Mutating a minibinder against an Actinomycetes esterase

Target esterase: MPGVWTGDRVGYLGLSMGARYGLGVCARLGPTLKPVLGKFGLTAPDPMMEAMAASGVLRDSALGIDAPVLQHVQWDDEIFPLPGQLELFDLFPSPEKTPRARPGLHHRTRPDDEDAWCDYLVRHL

Starting binder, 68 residues: MIKRLKEILRSDDGVQKLFIRDPRLAERVVPIIRSARPEVFEDPDGIFIVIGDPDAALAAIDEDLRRR

In silico complex, binder last:
Amino acid sequence: MPGVWTGDRVGYLGLSMGARYGLGVCARLGPTLKPVLGKFGLTAPDPMMEAMAASGVLRDSALGIDAPVLQHVQWDDEIFPLPGQLELFDLFPSPEKTPRARPGLHHRTRPDDEDAWCDYLVRHL
Amino acid sequence: MIKRLKEILRSDDGVQKLFIRDPRLAERVVPIIRSARPEVFEDPDGIFIVIGDPDAALAAIDEDLRRR
């Protein structure tokens, strides 16, 4: 069958664990998928969270994201601290990659954050 | 509308969401990820598909790619 996943016609929005799964989706679908990912990084102080976050598979997935990406960087994130979020950002080879950094703990989401995520998706599809 | 989209986003901080502007493409995607319990939300700007089972979604995509 011809591929459903052709072109640059699908957006993805994932935060926290949704961002982790999004790395997997993007790696599988390549240029088809335009992601908004956030509240996730490659290090965590909780050992169970770090085991999930620091896998080589996730690093390989991030290295395969060539499409435009918006990363929501949660500056004071206590679950996935900032250094791991910036490490993740650096891995994207995308020629267009945009960090949107906001202060706040992991669960803090503002209405204008949601606005920015939606606007990004609408703009790129 | 944008308001309905924001209501969906606000309530599902950790959930996987696909966004598709073309309804014909959405109709082709949903059957592929059926095992992931997708829920479809229509809006004038596009279609969100909320994924109920993220691991099942990855497996379904893997299987679809294998069949090509």

The site centred on target strand G11 to L15, flanked by largely hydrophobic surfaces around V4 and W5, Y21 to L29, and C118 to L125. The binder's first strand paired with that strand through backbone hydrogen bonds, while its helices covered the flanks. All structures and binding outcomes here were computed, and none was measured. Each variant was made from the best design so far, called the reference.

1. Q16E put a charge on the binder's first strand, where glutamine had rested against target Y12. The predicted result was far looser binding than the reference. No reliable pose emerged. Since glutamate is about the size of glutamine, the likely cost was placing a negative charge in fairly nonpolar surroundings.

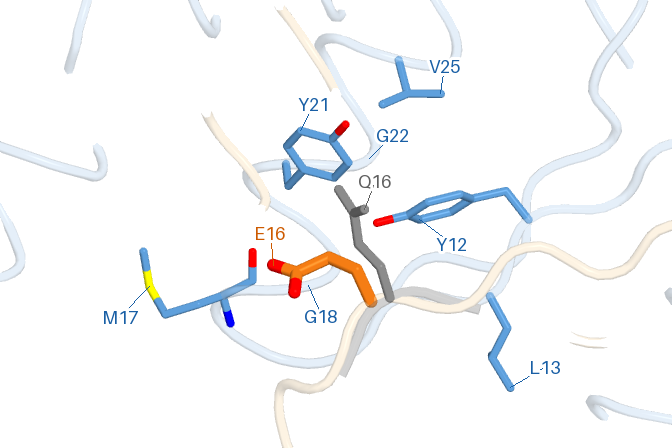
Q16E near target Y12, G18 and Y21, with the old side chain gray, the new one orange and target residues blue. In every panel, a dashed line is a polar contact in that particular model; the text goes by what most predictions agree on, which may be fewer bonds.

2. L9I changed a first-helix leucine that touched target L13 and C118. It was predicted to preserve affinity, and the reference stayed. Isoleucine kept those contacts and added target E114 and W117, while binder L65 reached target L29. Either aliphatic shape apparently suited this patch.

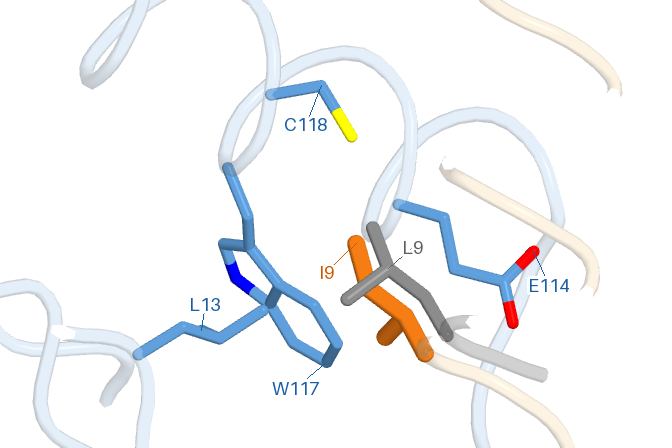
L9I beside target L13, E114, W117 and C118.

3. L65W enlarged a third-helix residue that lay against target R28. Predicted affinity fell sharply from the reference. The binder could not be placed with confidence, so crowding by the bulky indole was only a possible explanation.

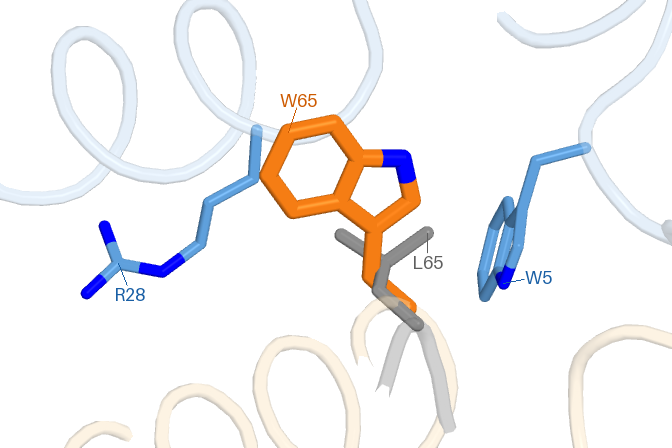
L65W overlaid on the reference pose, with target W5 and R28.

4. P54F replaced the third-helix proline that sat on target Y21. In the model, it produced looser binding than the reference. The pose was uncertain, offering no support for aromatic stacking. Proline's compact ring may have fitted better, or its rigidity may have helped set the helix.

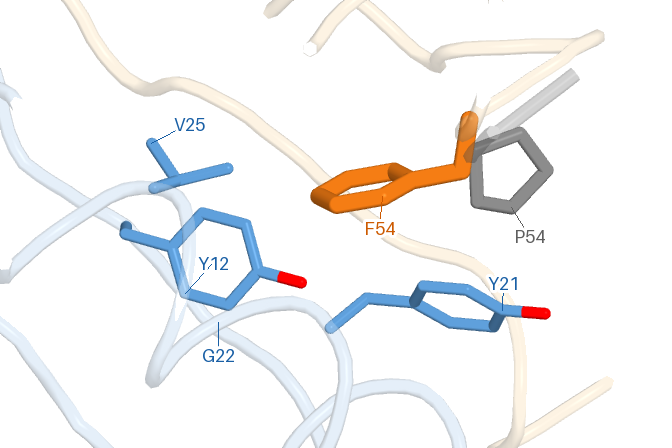
P54F with target Y12, Y21 and V25.

5. D13I, R28L and P54I came together. Binder D13 had formed a salt bridge with target K39, binder R28 had touched target V4, and P54 had met target Y21. On this prediction, the set would weaken binding. No dependable pose was found. Losing the salt bridge or the proline could have mattered, but the effects could not be separated.

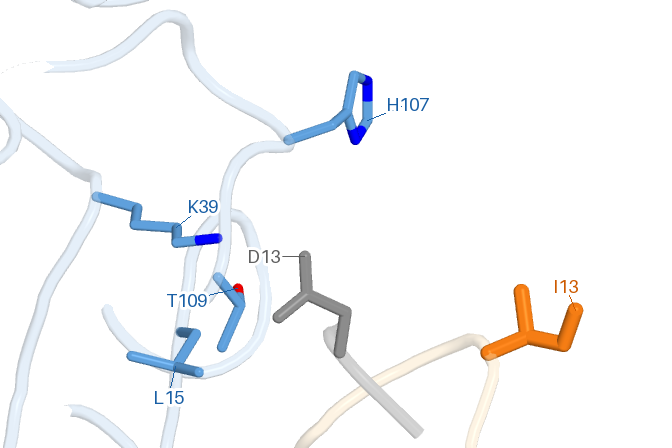
D13I overlaid on the reference pose, near target L15, K39 and H107.

6. K6E, I32T and F48L altered a lysine salt-bridged to target D115, an isoleucine on target V4 and a phenylalanine on target L121. Under these mutations, the modelled interface was about as strong as before, and they were not kept. E6 and L48 had no stable partners, and T32 only grazed target V4 and W5. Binder L18 picked up target W5 and Y12, while D64 lost its hydrogen bond to target W5. The lost contacts may have been dispensable, or offset by the gains.

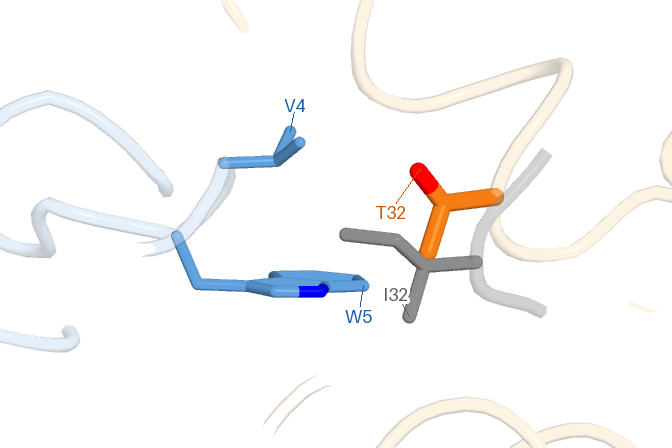
I32T next to target V4 and W5.

7. D22Y replaced a loop aspartate that formed a salt bridge with target R9. This variant was expected to bind much more loosely than the reference. Its placement was unresolved. Tyrosine could not supply the charge pairing, and its bulk may also have disturbed the loop.

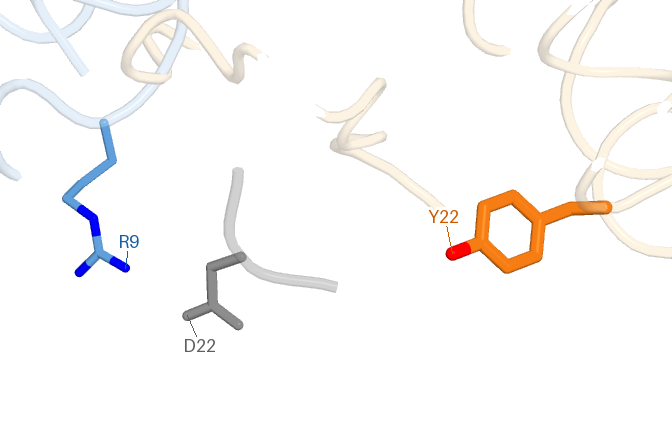
D22Y overlaid on the reference pose, with target R9.

8. R21L changed the neighbouring loop residue, which leaned on target L125. Compared with the reference, it was predicted to reduce affinity greatly, and it gave no trustworthy pose. Arginine can pack with its long stem while keeping a polar tip available to water or backbone, a combination leucine perhaps could not replace.

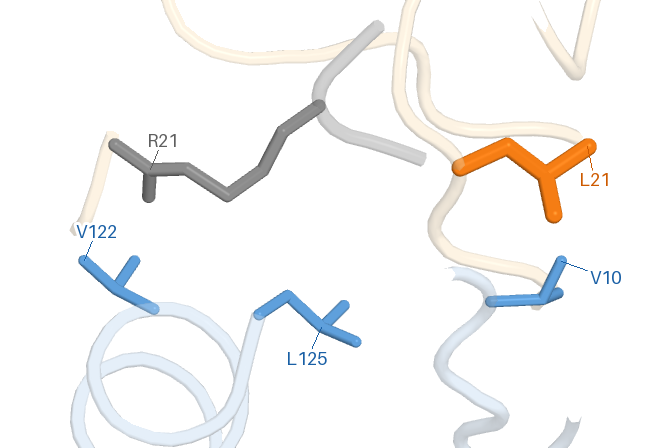
R21L overlaid on the reference pose, among target V10, V122 and L125.

9. K6S, I20V and F41V changed the lysine paired with target D115, a first-strand isoleucine on target V10, and a second-strand phenylalanine with no lasting target contact. Predicted affinity improved, and this became the reference. V20 still touched target V10, while S6 and V41 made no consistent contact. Binder D13 gained target H107 and D45 gained target V122, although L5 left target C118 and binder R28 approached the like-charged target R9. A small shift in seating may have helped, but no single mutation could be credited.

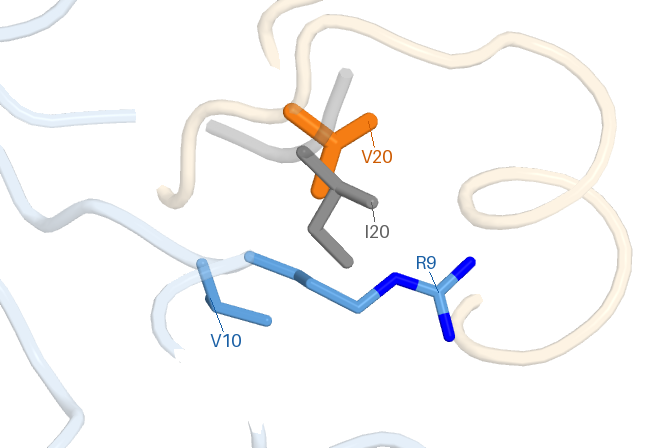
I20V beside target R9 and V10.

10. F19T replaced a first-strand phenylalanine that nestled among target G11, L121, V122 and L125 and shared a backbone hydrogen bond with G11. It produced far looser computed binding than the reference. No convincing pose remained. Threonine suits strands, but was probably too small and polar to fill this hydrophobic hollow.

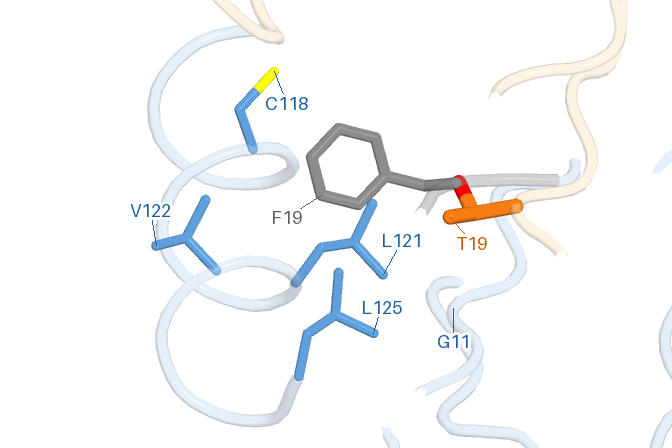
F19T among target G11, L121, V122 and L125.

11. K17A trimmed a first-strand lysine whose contact in the reference was a backbone hydrogen bond with target L13. On this prediction, binding would be stronger, and the mutation was carried forward. A17 kept that bond. Binder F48 gained target L13 and L18 gained target V10, while R21 lost a hydrogen bond to the backbone of target V122. Removing a long, charged side chain plausibly let the surrounding hydrophobic residues settle closer.

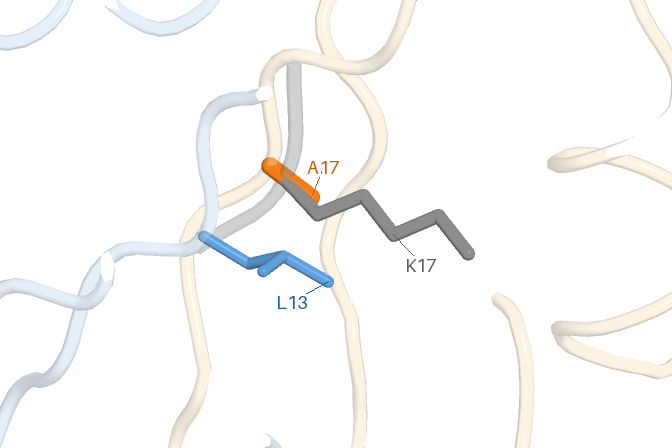
K17A with target L13.

12. L25R, F48I and D64I were combined. Binder L25 had touched target V4 and R9, F48 had covered target L13, C118 and L121, and D64 had hydrogen-bonded to target W5. Under this set, the interface was predicted to become much weaker. The pose was unreliable. Repulsion between the new arginine and target R9 was one candidate cause, alongside the lost ring and hydrogen bond.

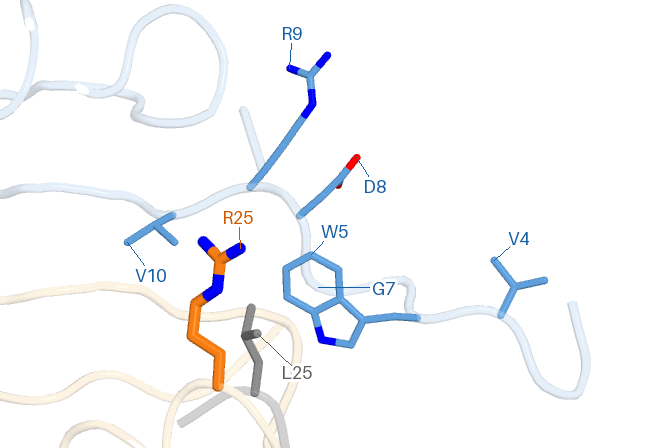
L25R near target V4, W5, D8 and R9.

13. D55Q neutralised a third-helix aspartate that only brushed target Y21. Predicted binding was on par with the reference, which was retained. Glutamine also just skimmed Y21, and binder Q16 lost contact with target G18. The position seemed too peripheral for this swap to matter.

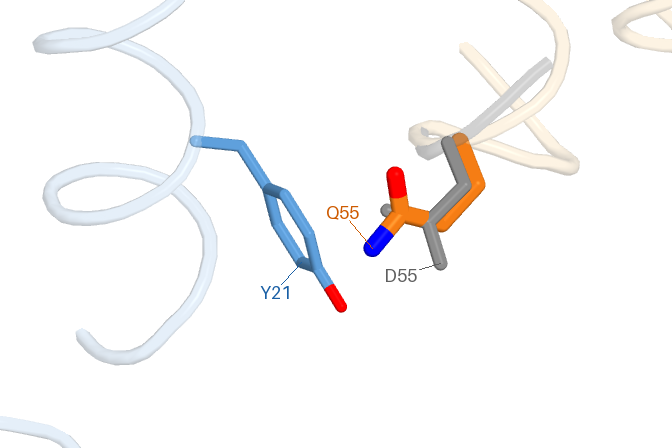
D55Q beside target Y21.

14. L58F enlarged a third-helix leucine seated on target G24, V25 and R28. It was predicted to reduce affinity relative to the reference. Phenylalanine held only V25. Binder I61 lost target R28 and V29 lost target W5, though L65 gained W5. The rigid ring probably fitted this surface poorly and displaced other packing.

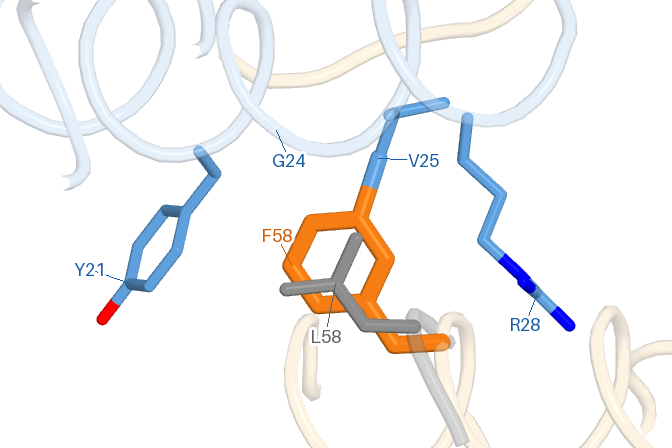
L58F against target Y21, G24, V25 and R28.

15. V15L, R21W and D64V were made together. Binder V15 had touched target L13 and paired with the backbone of target L15, R21 had lain on target V122 and L125, and D64 had hydrogen-bonded to target W5. Computed affinity was greatly diminished versus the reference. With no settled pose, contacts could not explain the drop. Losing R21 was a suspect, given R21L, but was not isolated here.

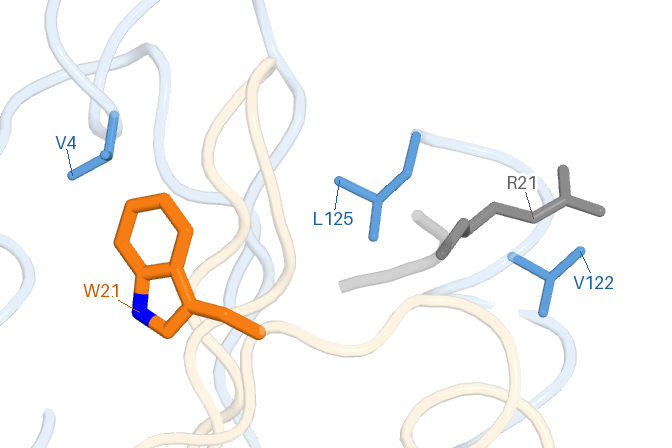
R21W overlaid on the reference pose, with target V4, V122 and L125.

16. Q16L, P54V and L58M changed the glutamine on target G18, the proline on target Y21 and the leucine on target G24, V25 and R28. Together they produced much looser modelled binding. L16 touched target Y12, G18 and Y21, V54 kept Y21, and M58 kept V25 and R28. However, binder V29 and I32 both left target W5, and I61 left target R28. These losses resembled those under L58F and may have outweighed the added contacts, though no one mutation could be blamed.

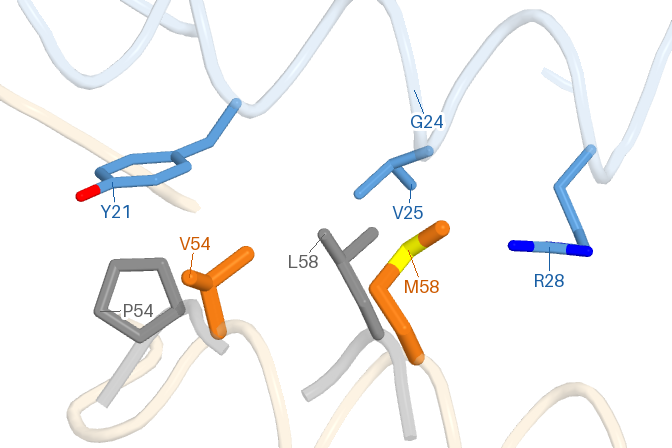
L58M and P54V with target Y21, G24, V25 and R28.

The best design was variant 11, carrying K6S, K17A, I20V and F41V. It had a confidently modelled interface and was predicted to bind far better than the start.

Final binder: MIKRLSEILRSDDGVQALFVRDPRLAERVVPIIRSARPEVVEDPDGIFIVIGDPDAALAAIDEDLRRR

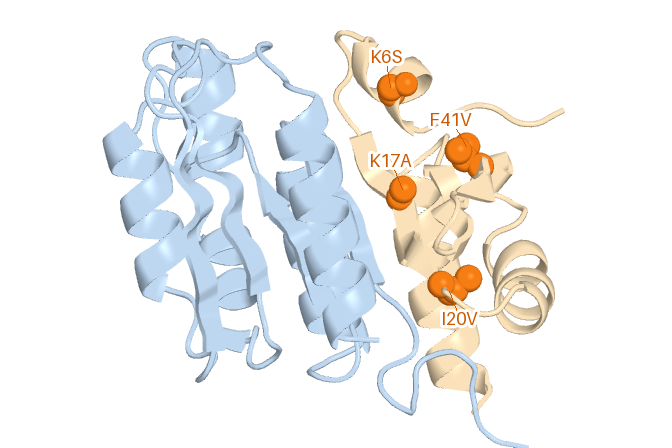
The whole final complex, with the target pale blue, the binder pale orange and side chains that differ from the start as orange spheres.

For this target, the predictions favored a binder strand whose backbone at positions 15, 17 and 19 paired with target L15, L13 and G11. Along it, they preferred a small alanine to lysine at 17, neutral glutamine to glutamate at 16, and a large hydrophobic ring at 19 facing target L121, V122 and L125. In the following loop, they favored keeping arginine at 21 and aspartate at 22.

Around the strand, the favored design covered target V4 and W5 with aliphatic residues at 25, 29 and 32, and met the target's Y21 to L29 helix with compact P54 and aliphatic L58, I61 and L65. Binder positions 6, 9 and 55 tolerated the substitutions tried. The predictions argued against aromatic bulk at 54, 58 or 65, against shrinking F19 to a polar residue, and against trading the loop charges at 21 and 22 for hydrophobic or aromatic side chains.